User: The target is a translation elongation factor EFTu-like domain-containing protein.

Target sequence: MVEEKIGIVEHFFTNVSVAAIKITDGELKVGDTVHFVGATTDFKQKIDSMEINRVPVQSVKPGDDVGIKVKERVREHDVVYKVPEE

Starting antibody Fv, heavy (HC) and light (LC) chains each numbered sequentially: VH: EVQLLESGGGVVQPGGSLRLSCAASGFTLSNYYMNWVRQAPGRGLEWVSAIFGGEGEIYYADSVKGRFTISRDNSKNTLYLQMNSLRAEDTAVYYCAKGESDAAGFFGFNEESYWGQGTLVTVSS VL: DIVMTQSPLSLPVTPGEPASISCRSSQSLYDQLYGQLLDWYLQKPGQSPQLLIYLNSYRASGVPDRFSGSGSGTDFTLKISRVEAEDVGVYYCMQNLQFPPTFGQGTRLEIK

Model: All structures and binding outcomes here are computed predictions, not measurements.

User: Does LC D31S+L33T leave binding intact?

Model: No, predicted binding is severely impaired. In the starting design, LC Leu33 in CDR-L1 packs against target Glu51, Gly67 and Lys69, while LC Asp31 sits near the like-charged Glu51. The variant has no reliable docked arrangement. Shortening the leucine may cost more than removing the repulsion gains, but neither swap is tested alone.

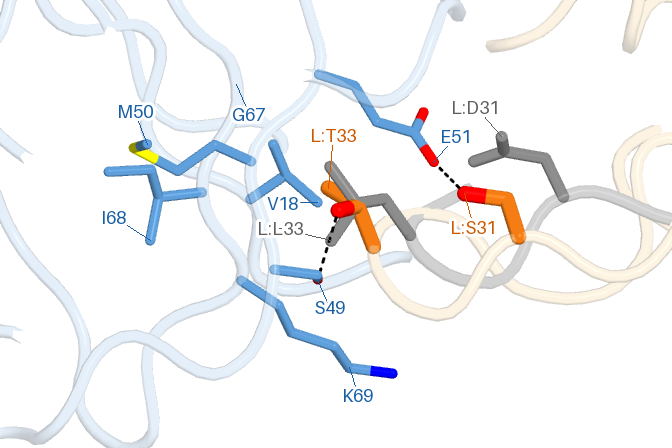
LC D31S+L33T near target Glu51, Gly67 and Lys69, with old side chains gray, new ones orange and target residues blue. Each close-up shows one of several predicted models, with close polar atoms joined by dashes; the discussion ignores those that don't recur across predictions.

User: Evaluate HC F109I: better binder, worse binder, or equivalent?

Model: A better binder, by prediction. HC Phe109 in CDR-H3 lies against target Arg54, whereas isoleucine meets target Phe13. HC Glu100 also gains contact with Phe13, and HC Tyr33 with target Asn53. The smaller, branched side chain may let the loop settle against the aromatic ring. This variant becomes the running best.

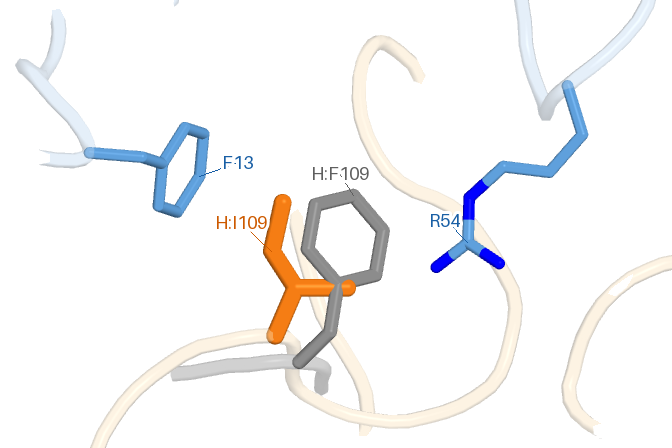
HC F109I with target Phe13 and Arg54.

User: Is binding to the target enhanced by HC N110S + LC L33E?

Model: No, it is predicted to be greatly diminished. HC Asn110 only grazes target His11 and Phe13, but LC Leu33 rests on target Glu51, Gly67 and Lys69, with a backbone hydrogen bond to Lys69. No dependable complex emerges for the variant. Putting a carboxylate beside Glu51 is a plausible cause, though the serine may contribute.

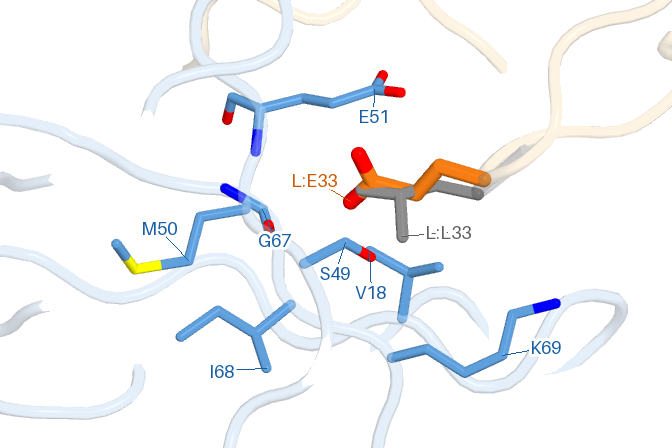
LC L33E, with the variant overlaid on the earlier design's pose, near target Glu51, Gly67 and Lys69.

User: Does HC A104W + LC N96W improve complementarity at the interface?

Model: No, modelled binding worsens. HC Ala104 touches target Phe13 and hydrogen-bonds through its backbone to target Arg54. Tryptophan loses that bond while spreading onto target Ala20, Asp65, Val66 and Gly67. LC Trp96 in CDR-L3 keeps the asparagine's backbone bond to Arg54 and adds packing there.

Meanwhile, HC Tyr33 and Asp102 lose their contacts with target Asn53, and HC Ala103 leaves Ala20. The added bulk seems to displace existing interactions.

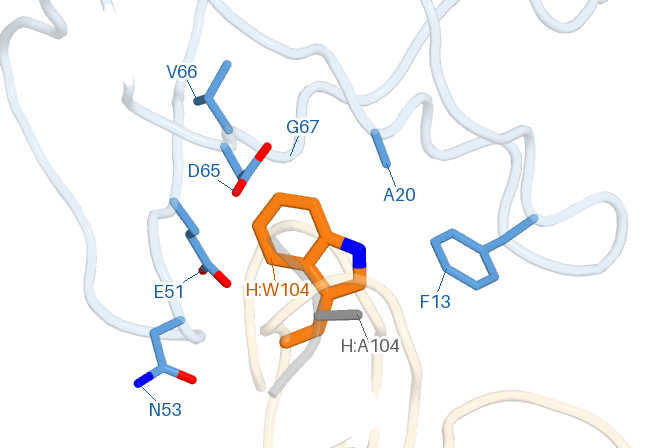
HC A104W among target Phe13, Ala20, Asp65, Val66 and Gly67.

User: Predict the outcome of LC Y54I on complex formation.

Model: It is predicted to leave complex formation about the same. LC Tyr54, a framework residue, hydrogen-bonds to target Asn15, and isoleucine makes no consistent contact. That bond appears dispensable, perhaps because LC Tyr58 also engages Asn15. The running best keeps tyrosine.

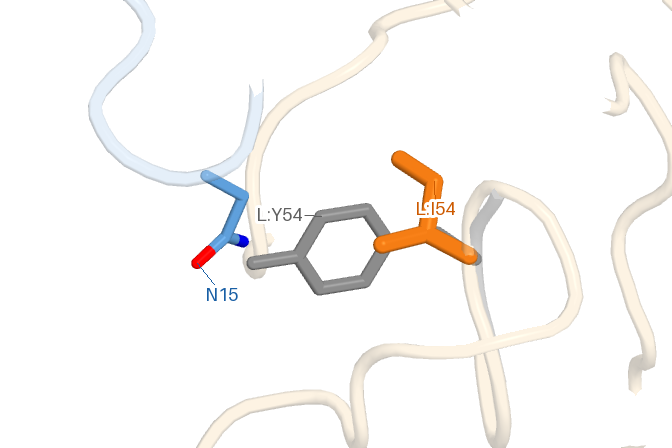
LC Y54I beside target Asn15.

User: Does HC N110E cost us anything in binding?

Model: No, it gains predicted binding. Where HC Asn110 skims target His11 and Phe13, glutamate packs against both and hydrogen-bonds to His11. Its extra methylene probably supplies the reach, and its carboxylate is a good partner for a histidine ring. The running best now carries HC F109I+N110E.

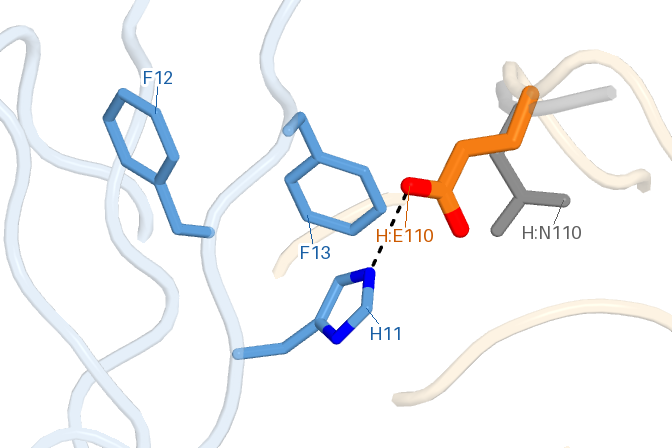
HC N110E facing target His11 and Phe13.

User: Does HC Y33Q+A103Y leave binding intact?

Model: No, expected binding drops sharply. HC Tyr33 in CDR-H1 both packs against and hydrogen-bonds to target Asn53, while glutamine finds no stable partner. HC Ala103 fits against target Ala20, Asp65 and Val66. Tyrosine there leaves Val66 and reaches target Glu10, forming a hydrogen bond.

HC Asp102 also loses its backbone pairing with Asn53, and HC Glu100 its contact with target Phe13. Losing the hold on Asn53 may outweigh the new bond, but the swaps cannot be separated.

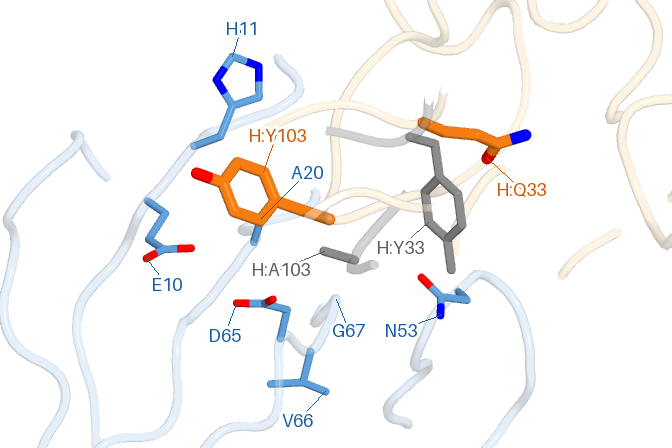
HC Y33Q+A103Y with target Glu10, Ala20, Asn53 and Asp65.

User: Evaluate HC A104W+E110H: better, worse, or equivalent?

Model: A much worse binder in the prediction. HC Trp104 retains the alanine's contacts with target Phe13 and Arg54 and adds target Ala20. However, HC His110 keeps none of the glutamate's interactions with target His11 and Phe13. HC Tyr33 also stops packing on target Asn53, and HC Glu100 on Phe13. Both the lost glutamate and crowding at 104 could be responsible.

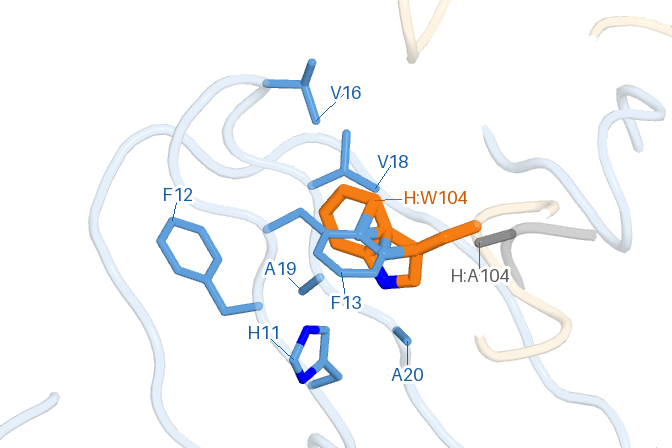
HC A104W near target Phe13 and Ala20.

User: Is binding enhanced by LC N96P?

Model: No, the prediction is that it is strongly diminished. In the running best, LC Asn96 hydrogen-bonds to target Arg54 through both backbone and side chain. Proline keeps only the backbone interaction. It has no polar group to offer the arginine, and its ring may also distort CDR-L3.

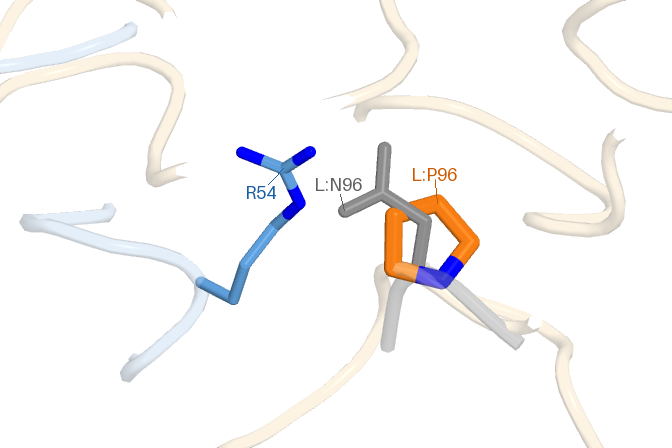
LC N96P next to target Arg54.

User: Does LC N96W on its own improve complementarity?

Model: No, computed binding worsens greatly. LC Trp96 preserves the backbone bond to target Arg54 but trades the side-chain bond for packing. Aromatic rings often pair well with arginine, yet taken with proline, this suggests the site prefers a compact polar residue. The contacts don't explain why the earlier pairing with HC A104W, on a different running best, loses less.

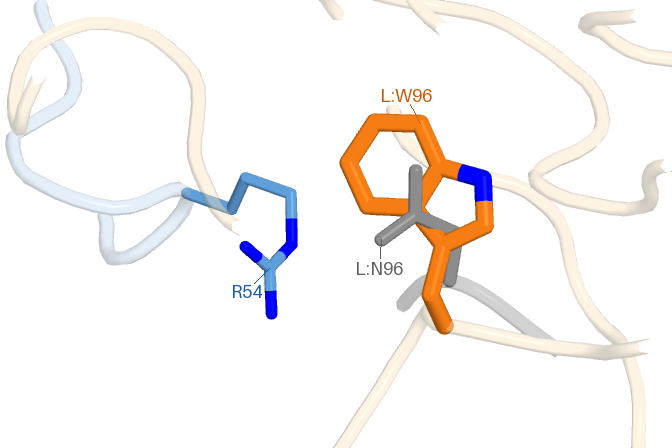
LC N96W next to target Arg54.

User: Predict the outcome of HC Y33W+F106P on complex formation.

Model: Complex formation is predicted to be disfavoured. HC Trp33 still lies against target Asn53 but lacks the tyrosine's hydrogen bond. HC residue 106 only brushes Asn53, whether phenylalanine or proline. The missing hydroxyl could explain the decline, as could proline constraining CDR-H3.

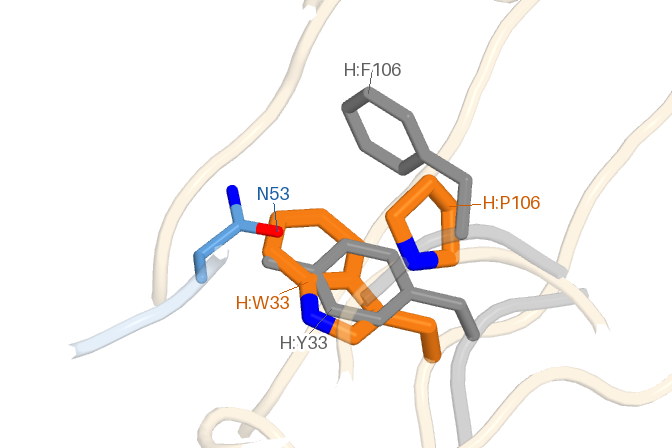
HC Y33W+F106P around target Asn53.

User: Does HC D102F cost us anything in binding?

Model: No cost; predicted binding roughly holds. HC Asp102 touches target Ile52 and pairs backbone to backbone with target Asn53, but sits close to the like-charged target Asp65. Phenylalanine packs on Asp65 instead, and the Asn53 pairing passes to HC Ala103.

Relief of the repulsion may be offset by losing the Ile52 contact and LC Asn96's side-chain bond to target Arg54. Since that bond can go without a net penalty, it may be only part of why asparagine suits LC 96. The swap is not carried forward.

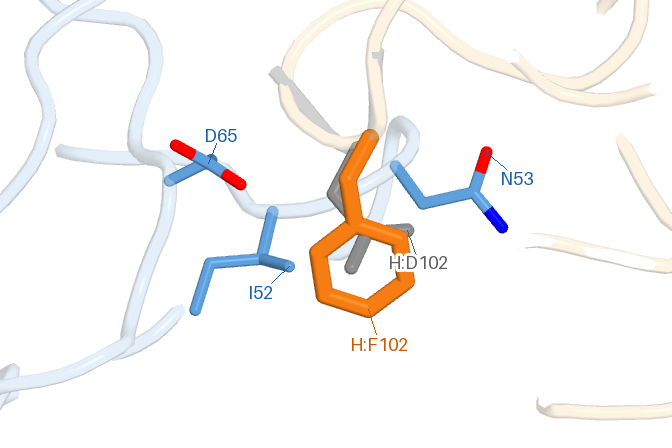
HC D102F with target Ile52, Asn53 and Asp65.

User: Does HC E110V leave binding intact?

Model: No, it impairs modelled binding. HC Val110 still touches target Phe13 but loses the glutamate's packing and hydrogen bond with target His11, and HC Glu100 comes away from Phe13. This supports the idea that position 110 needs both length and a polar tip.

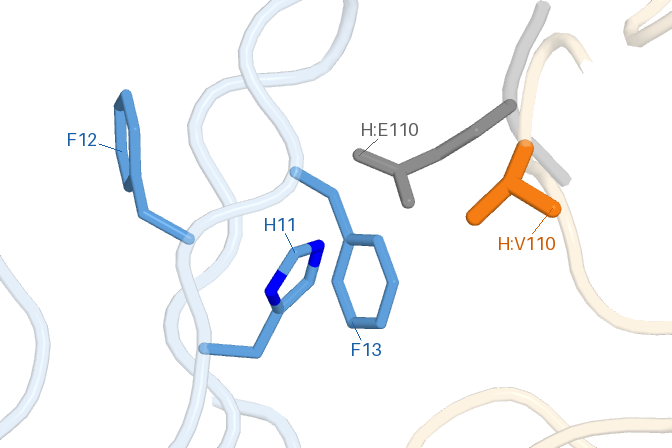
HC E110V facing target His11 and Phe13.

User: Evaluate LC Y34L: better, worse, or equivalent?

Model: A worse binder, as predicted by the modelling. LC Tyr34 in CDR-L1 spans target Val16, Val18 and Arg54, while leucine reaches only Val18 and Arg54. A broad, flat ring probably covers these valines and meets the arginine better than a shorter aliphatic side chain.

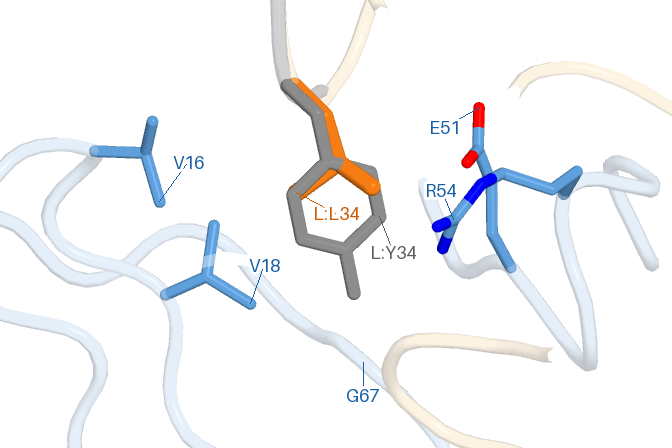
LC Y34L with target Val16, Val18 and Arg54.

User: Is binding enhanced by HC G105W + LC Y58S?

Model: No, it is expected to be far weaker. HC Gly105 lightly touches target Asn53 and Arg54, and tryptophan packs against Arg54. LC Tyr58 in CDR-L2 rests on target Asn15 and hydrogen-bonds to its backbone, whereas serine bonds to Asn15 without the packing.

HC Tyr33's packing and HC Asp102's backbone pairing with Asn53 disappear, as does HC Ala103's contact with target Ala20. The same losses occur with HC A104W + LC N96W, hinting that bulk shifts CDR-H3, though the serine may share the blame.

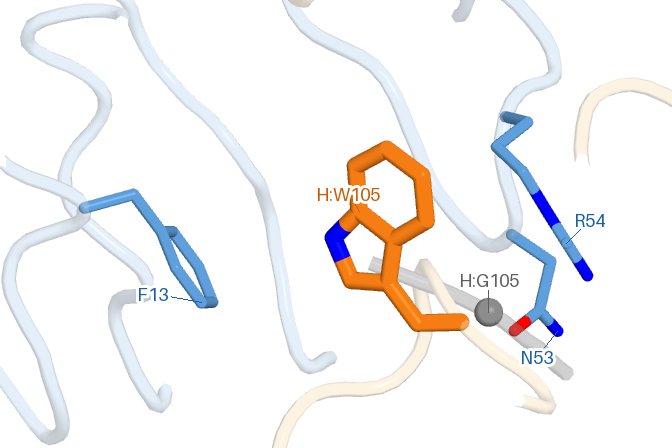
HC G105W near target Phe13, Asn53 and Arg54.

User: Does HC D102N+A104G improve complementarity?

Model: Yes, predicted binding improves. HC Asn102 keeps the aspartate's contact with target Ile52 and its backbone pairing with target Asn53, and now packs on target Asp65 without a like charge. HC Gly104 gives up the alanine's contact with target Phe13 but retains the backbone bond to target Arg54. HC Ala103 no longer touches target Asp65 or Val66, and LC Leu33 leaves target Gly67.

Asparagine may remove the repulsion while preserving a fit that phenylalanine alters, and glycine may ease the loop's conformation. Neither can be credited alone. This variant becomes the running best.

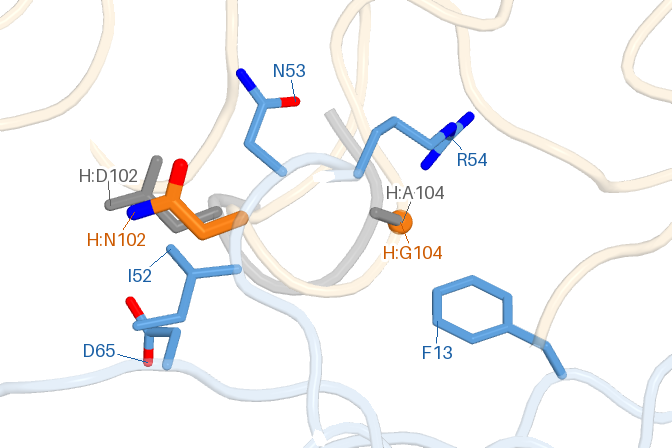
HC D102N+A104G with target Phe13, Ile52, Asn53, Arg54 and Asp65.

User: Which design is best overall?

Model: The one carrying HC D102N+A104G+F109I+N110E, all in CDR-H3, with the LC unchanged. It has a confidently modelled interface and is predicted to bind far better than the start.

Its sequence: VH: EVQLLESGGGVVQPGGSLRLSCAASGFTLSNYYMNWVRQAPGRGLEWVSAIFGGEGEIYYADSVKGRFTISRDNSKNTLYLQMNSLRAEDTAVYYCAKGESNAGGFFGIEEESYWGQGTLVTVSS VL: DIVMTQSPLSLPVTPGEPASISCRSSQSLYDQLYGQLLDWYLQKPGQSPQLLIYLNSYRASGVPDRFSGSGSGTDFTLKISRVEAEDVGVYYCMQNLQFPPTFGQGTRLEIK

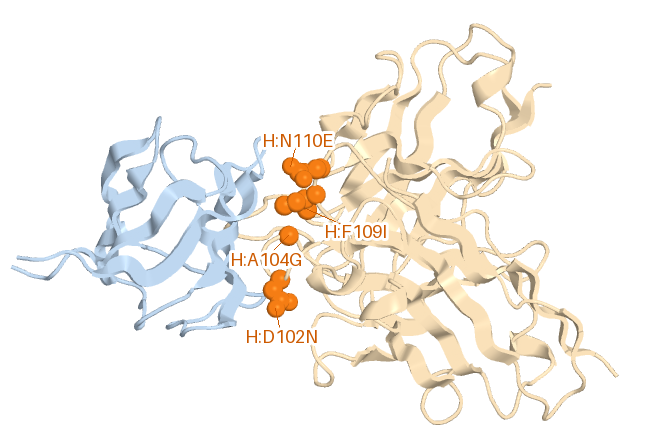
The whole final complex, with the target pale blue, the binder pale orange and side chains that differ from the start as orange spheres.

User: What does this target want from a binder?

Model: At target His11 and Phe13, the predictions favour isoleucine at HC 109 and the long, polar glutamate at HC 110. Around target Ile52, Asn53 and Asp65, they favour a neutral asparagine at HC 102 together with glycine at HC 104, preserving backbone bonds to Asn53 and Arg54. The best design also keeps HC Tyr33 on Asn53 and small residues at HC 103 and 105.

On the LC, they favour Asn96 at target Arg54 and aromatic Tyr34 across target Val18 and Arg54. Leu33 beside target Glu51 and Lys69, and Tyr58 on target Asn15, look worth keeping, though they are only changed in paired swaps. LC Tyr54 appears replaceable.

The predictions argue against proline or tryptophan at LC 96, leucine at LC 34 and valine at HC 110. On evidence from paired swaps, they also discourage short polar or acidic residues at LC 33, and large aromatics at HC 103 to 105, whose new contacts come with losses at target Asn53.